Scientist: What surface of the target does this binder cover?

Colleague: A helical face and nearby loops on a thioesterase domain-containing protein from Euechinoidea, where charged side chains surround a hydrophobic patch. Every structure and binding outcome here is computed, not measured.

Scientist: The target sequence is: MSLNGSMKRAADVLKFCAKSKGFDNIFSSLKLVAATPNKVTAEYVVKIEHCNHFGTLHGGFTATAVDFMTSLALIVDEEDSRPGVSLNLSVNYMKALKVGDKVTLEGEVMRKGRSVAYTTARIFNEKGDLAAHGTHIKHLGHS

The starting minibinder, of 72 residues, is: GRSLPELLAEFERAMRAAKRLRFTEPSEEADAEQLDDIIEYVLAFFPKRARERIEAFIRDNPEFRAYLARLR

True or false: with glutamate in place of Ala44, the binder holds less tightly than this starting design.

Colleague: True, it is predicted to bind far less tightly. Ala44, in the binder's second helix, rests against target Arg9, and its backbone hydrogen-bonds to target Arg9 and Ser81. The variant has no reliable pose. Glutamate might seem a good partner for arginine, but there is probably too little room.

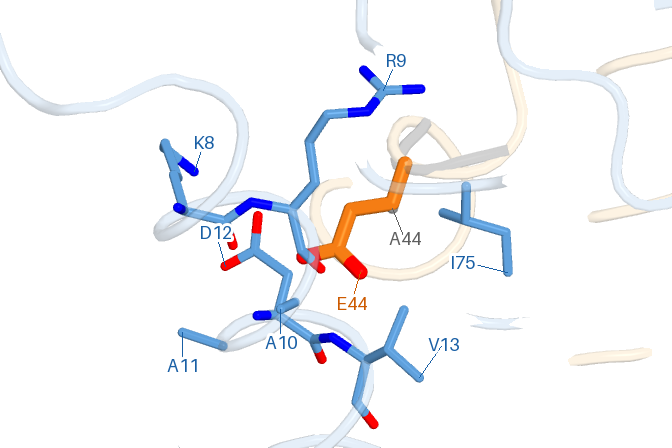
Glutamate in place of Ala44, overlaid on the earlier pose near target Arg9 and Asp12, with the old side chain gray, the new orange and target residues blue. Only one of the repeated predictions is pictured each time, with dashes for its possible hydrogen bonds; the text counts only contacts that most of the models share.

Scientist: Is binding impaired by glycine in place of Thr24 together with valine in place of Ala44?

Colleague: Yes, severely, in the prediction. Binder Thr24, in a loop, only grazes target Lys21, whereas Ala44 sits against target Arg9. No convincing complex emerges. Branched valine may crowd the interface, but this step cannot separate the substitutions.

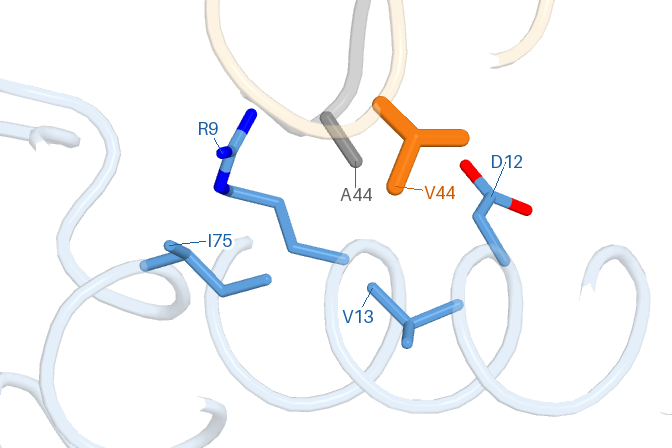
Valine in place of Ala44, with target Arg9, Asp12, Val13 and Ile75.

Scientist: Does alanine in place of Asp37 make this a better binder?

Colleague: No, a much worse one, as modelled. From the binder's second helix, Asp37 forms salt bridges with target Lys15 and Lys19. Alanine cannot pair with either charge, which likely explains why the variant finds no clear placement.

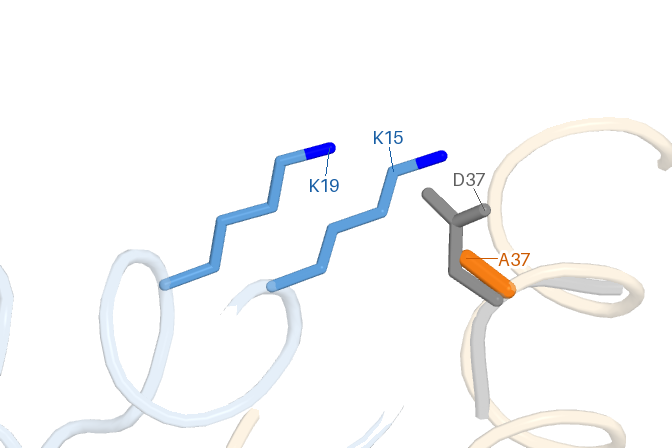
Alanine in place of Asp37, overlaid on the earlier pose beside target Lys15 and Lys19.

Scientist: Good or bad for binding: tyrosine in place of Arg22?

Colleague: Good, by prediction, and this becomes the running best. Arg22, in the binder's first helix, holds a positive charge close to target Lys19. Tyrosine still lies against that lysine and also reaches target Phe16, though binder Asp37 loses its packing against target Lys15. The gain plausibly comes from exchanging repulsion for aromatic contact.

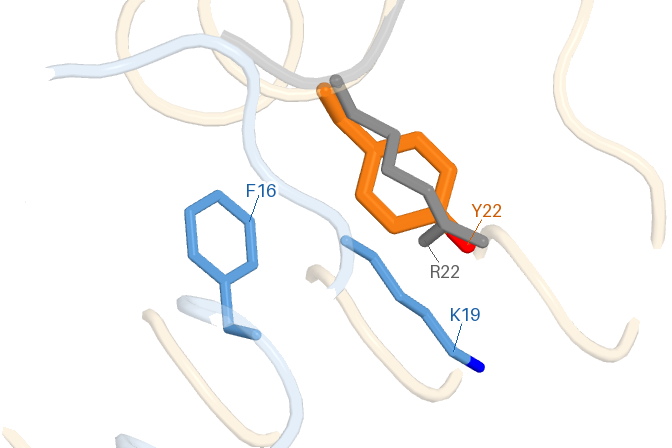
Tyrosine in place of Arg22, with target Phe16 and Lys19.

Scientist: Categorise leucine in place of Glu33 plus serine in place of Ala44: affinity-enhancing, affinity-reducing or affinity-neutral.

Colleague: Strongly affinity-reducing, as computed. Glu33, in the binder's second helix, lightly touches target Lys19, while the Ala44 backbone bonds to target Arg9 and Ser81. The variant's position is uncertain. Losing an acid near the lysine could matter, as could fitting a hydroxyl into alanine's space.

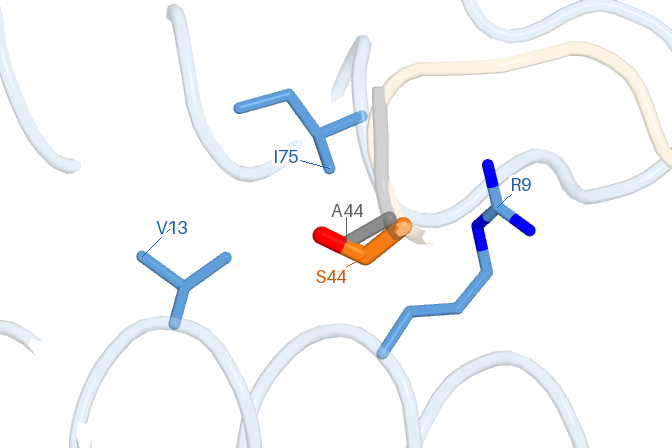
Serine in place of Ala44, overlaid on the earlier pose near target Arg9, Val13 and Ile75.

Scientist: Say we put leucine in place of Ala18 and leucine in place of Ile38. Gain, loss or no real change?

Colleague: A large predicted loss. Ala18, in the binder's first helix, packs against target Phe16, and Ile38, in its second, brushes the same ring. With both leucines there is no dependable pose. Extra bulk or altered branching may spoil the fit, even though both positions stay hydrophobic.

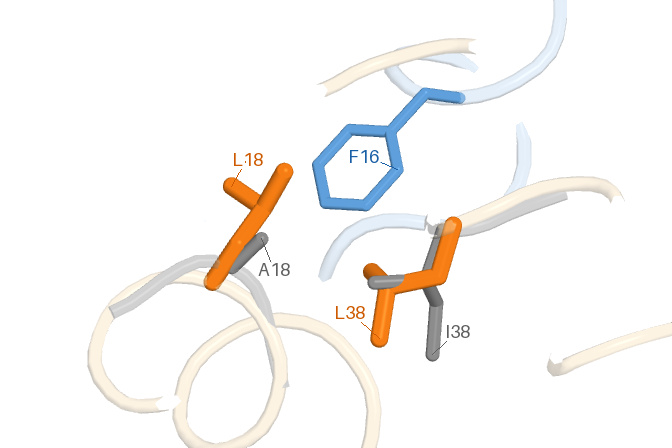
Leucines in place of Ala18 and Ile38, overlaid on the earlier pose around target Phe16.

Scientist: True or false: with glutamine in place of Leu21, the binder holds less tightly than the running best.

Colleague: False; predicted binding is roughly equal, so leucine stays. Leu21, in the binder's first helix, touches target Phe16 and shares a backbone hydrogen bond with target Lys21. Glutamine keeps the Phe16 contact, with backbone bonds to target Ser20 and Gly22 instead. Binder Asp37 and Glu40 gain contacts with target Lys15, and binder Ile38 with target Phe16, without evident benefit.

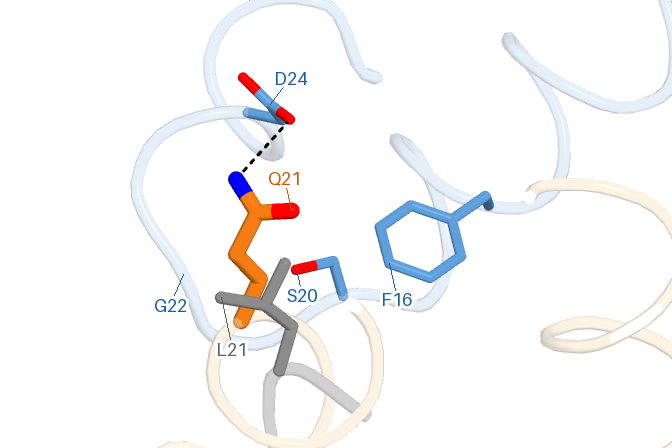
Glutamine in place of Leu21, with target Phe16, Ser20 and Gly22.

Scientist: Is binding impaired by tyrosine in place of Lys48?

Colleague: Yes, it is expected to suffer greatly. Lys48, in the binder's third helix, lies against target Glu78, and their backbones share a hydrogen bond. The variant cannot be placed with confidence. A flexible, positive side chain presumably suits this acidic loop better than a bulky, neutral ring.

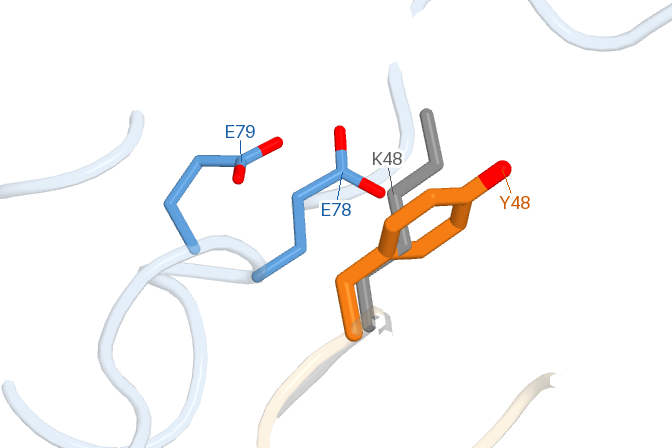
Tyrosine in place of Lys48, overlaid on the earlier pose beside target Glu78 and Glu79.

Scientist: Does asparagine in place of Glu40, with leucine in place of Phe46, make a better binder?

Colleague: Yes, the prediction improves, and both enter the running best. Glu40, in the binder's second helix, presses a negative charge against target Asp12; asparagine keeps the contact without the charge. In the binder's loop, Leu46 retains phenylalanine's backbone bond to target Arg9, and neighbouring Phe45 gains one to target Ser81. Relief of repulsion is plausible, but neither substitution can be credited alone.

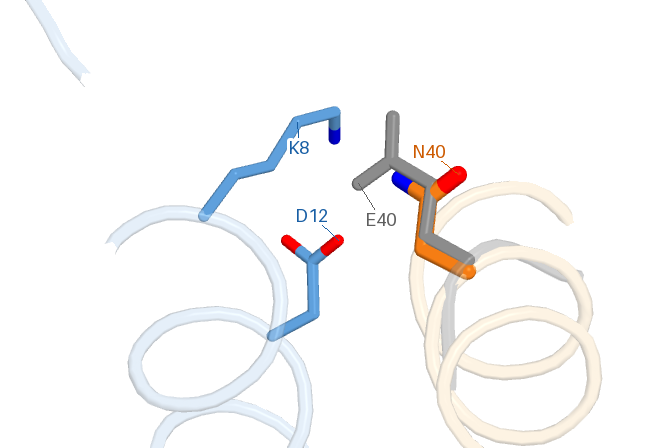
Asparagine in place of Glu40, with target Lys8 and Asp12.

Scientist: Good or bad: aspartate in place of Leu46 and valine in place of Pro47?

Colleague: Very bad for modelled binding. The binder's Leu46 backbone bonds to target Arg9, while Pro47 skims target Arg9, Glu78, Glu79 and Ser81. No trustworthy arrangement appears for the pair. Removing proline may loosen the binder's loop, or aspartate may be unwelcome near the target's glutamates.

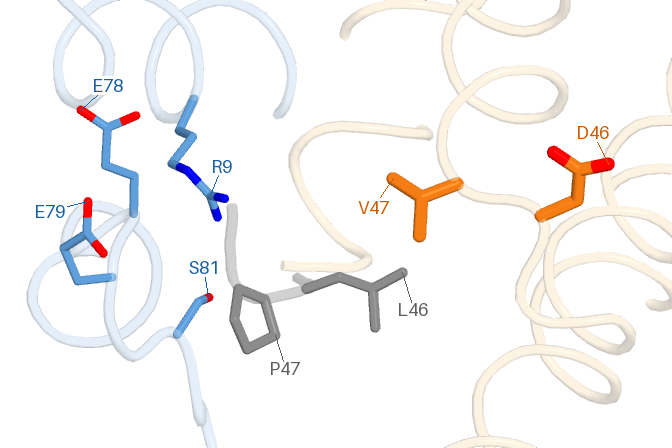
Aspartate in place of Leu46 and valine in place of Pro47, overlaid on the earlier pose near target Arg9, Glu78 and Glu79.

Scientist: How would you categorise tyrosine in place of Leu21: enhancing, reducing or neutral?

Colleague: Neutral for predicted affinity, so it is not kept. Like leucine, tyrosine touches target Phe16 and bonds to the backbone of target Gly22. It adds hydrogen bonds to target Phe23 and Asp24, while the backbone bond to target Lys21 passes to binder Tyr22. Binder Phe45 loses its bond to target Ser81. New contacts need not bring a net gain.

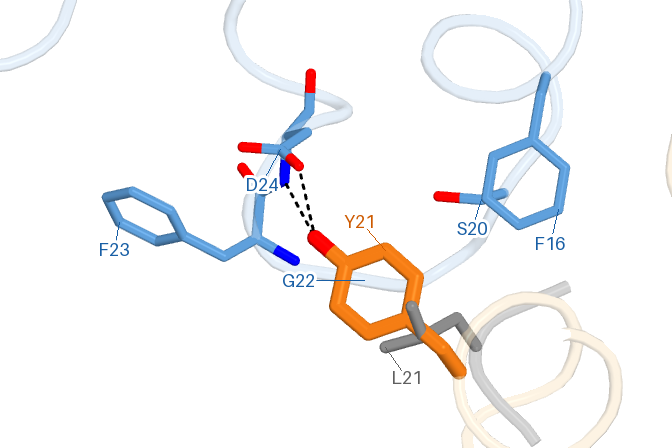
Tyrosine in place of Leu21, with target Phe16, Gly22, Phe23 and Asp24.

Scientist: Suppose the binder has arginine in place of Asn40 and asparagine in place of Tyr41. Gain, loss or no real change?

Colleague: A heavy loss in computed binding. Binder Asn40 touches target Asp12, and Tyr41, next along the helix, covers target Val13 and Phe16. The variant lacks a well-defined pose. Small, polar asparagine probably covers that hydrophobic patch poorly, though arginine could also be responsible.

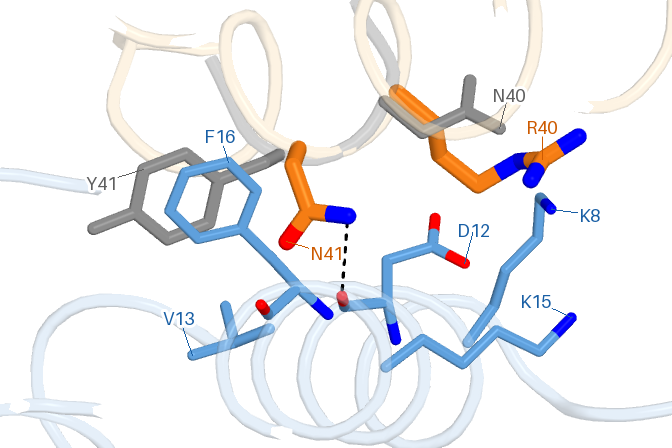
Arginine in place of Asn40 and asparagine in place of Tyr41, with target Asp12, Val13 and Phe16.

Scientist: True or false: glutamine in place of Tyr22 weakens binding relative to the running best.

Colleague: True, and the predicted drop is large. Glutamine still meets target Phe16 and Lys19 and even hydrogen-bonds to the Phe16 backbone, while binder Phe45 gains contact with target Val13. The contacts alone do not explain the drop; perhaps an amide cannot replace the ring's broad surface.

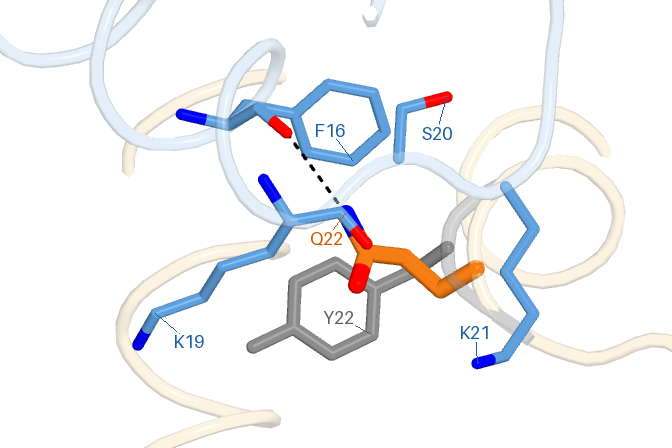
Glutamine in place of Tyr22, with target Phe16 and Lys19.

Scientist: Is binding impaired by glycine in place of Thr24 on its own?

Colleague: Not at all; it is predicted to be enhanced, and glycine joins the running best. Either residue only grazes target Lys21, but binder Tyr22 now touches target Ser20 and shares a backbone bond with Lys21. Binder Phe45 reaches target Val13, although binder Ala44 loses its bond to target Ser81. Glycine may let the loop settle more comfortably. That points to valine as the problem in the earlier pairing, though the background differs.

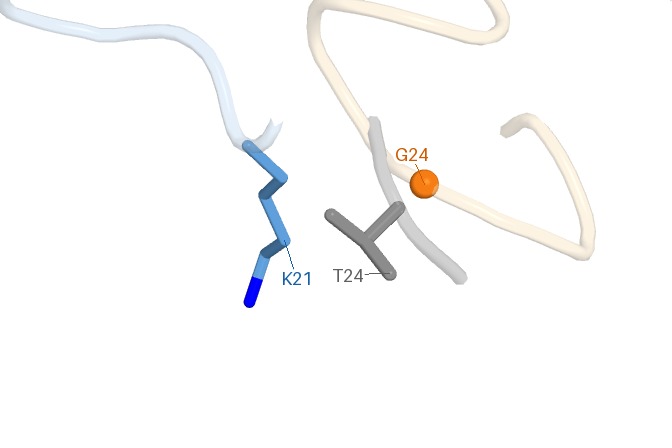
Glycine in place of Thr24, with target Lys21.

Scientist: Does glutamate in place of Tyr22 make this a better binder?

Colleague: No, a far worse one, by prediction. Glutamate keeps contact with target Phe16, Lys19 and Lys21 but leaves Ser20. The binder also loses Leu21's backbone bond to target Gly22, Glu33's salt bridge to target Lys19 and Ile38's packing against target Phe16. A charge complementary to lysine apparently cannot make up for the ring.

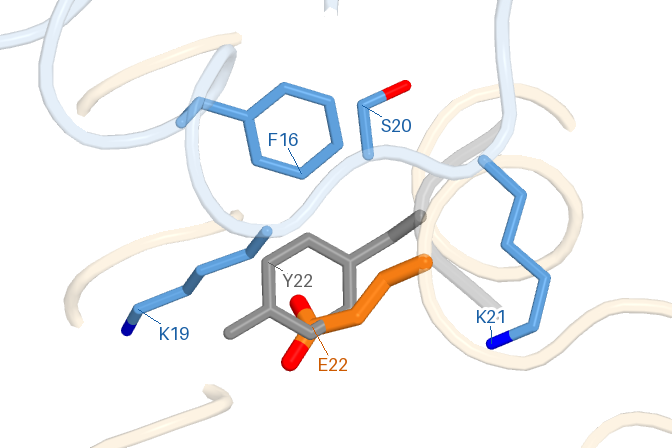
Glutamate in place of Tyr22, with target Phe16, Lys19, Ser20 and Lys21.

Scientist: Good or bad: aspartate in place of Ala44?

Colleague: Bad, by a wide computed margin. Aspartate keeps alanine's contacts with target Arg9 and adds a salt bridge to it, but also approaches the negative target Asp12. Binder Phe45 loses contacts with target Val13 and Ser81, and binder Lys48 shifts its packing from target Glu78 to Glu79. Repulsion and crowding likely outweigh the bridge.

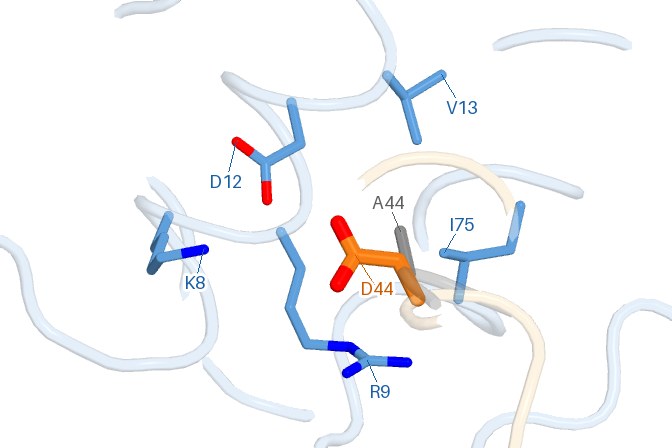
Aspartate in place of Ala44, with target Arg9, Asp12 and Val13.

Scientist: Categorise phenylalanine in place of Tyr41: enhancing, reducing or neutral.

Colleague: Neutral for modelled affinity, and tyrosine stays. Both rings cover target Val13 and Phe16, suggesting that the hydroxyl contributes little.

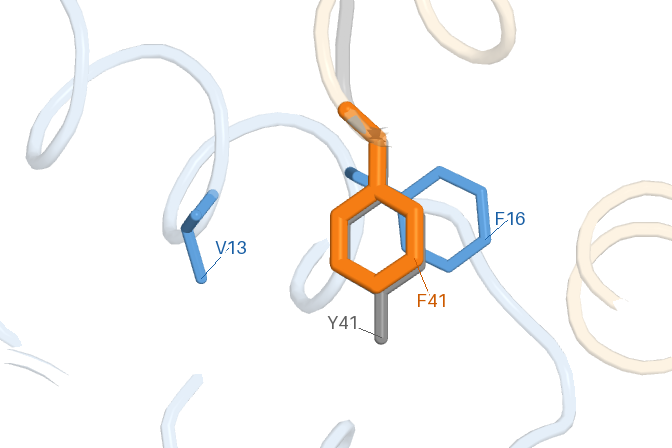
Phenylalanine in place of Tyr41, with target Val13 and Phe16.

Scientist: Which variant ranks best overall?

Colleague: The one carrying Tyr22, Gly24, Asn40 and Leu46. It is predicted to bind far better than the start, with a confidently modelled interface. Its sequence is: GRSLPELLAEFERAMRAAKRLYFGEPSEEADAEQLDDIINYVLAFLPKRARERIEAFIRDNPEFRAYLARLR

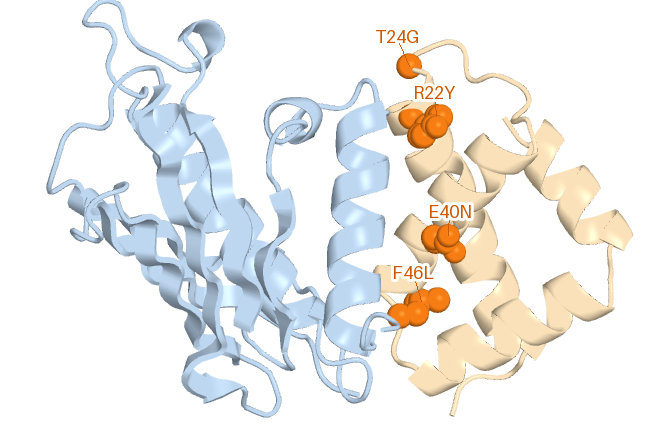
The whole final complex, with the target pale blue, the binder pale orange and side chains that differ from the start as orange spheres.

Scientist: So what does this target want from a binder?

Colleague: The predictions favor hydrophobic cover for target Phe16, supplied by binder Ala18, Leu21, Tyr22, Ile38 and Tyr41, with binder Phe45 against target Val13, Ile75 and Pro83. On the binder, they favor aromatic rings at 22 and 41 and glycine at 24, while position 21 accepts leucine, glutamine or tyrosine.

Around that centre, they favor matching the target's charges: an acid at binder position 37 for target Lys15 and Lys19, and lysine at 48 beside target Glu78. Neutral Asn40 facing target Asp12 does well in combination with Leu46, whose backbone bonds to target Arg9.

They argue against removing the binder's acid at 37, putting tyrosine at 48, or trading the ring at 22 for a polar or charged chain. Position 44 is best kept as alanine, since every variant with something larger there, alone or paired, has much weaker predicted binding.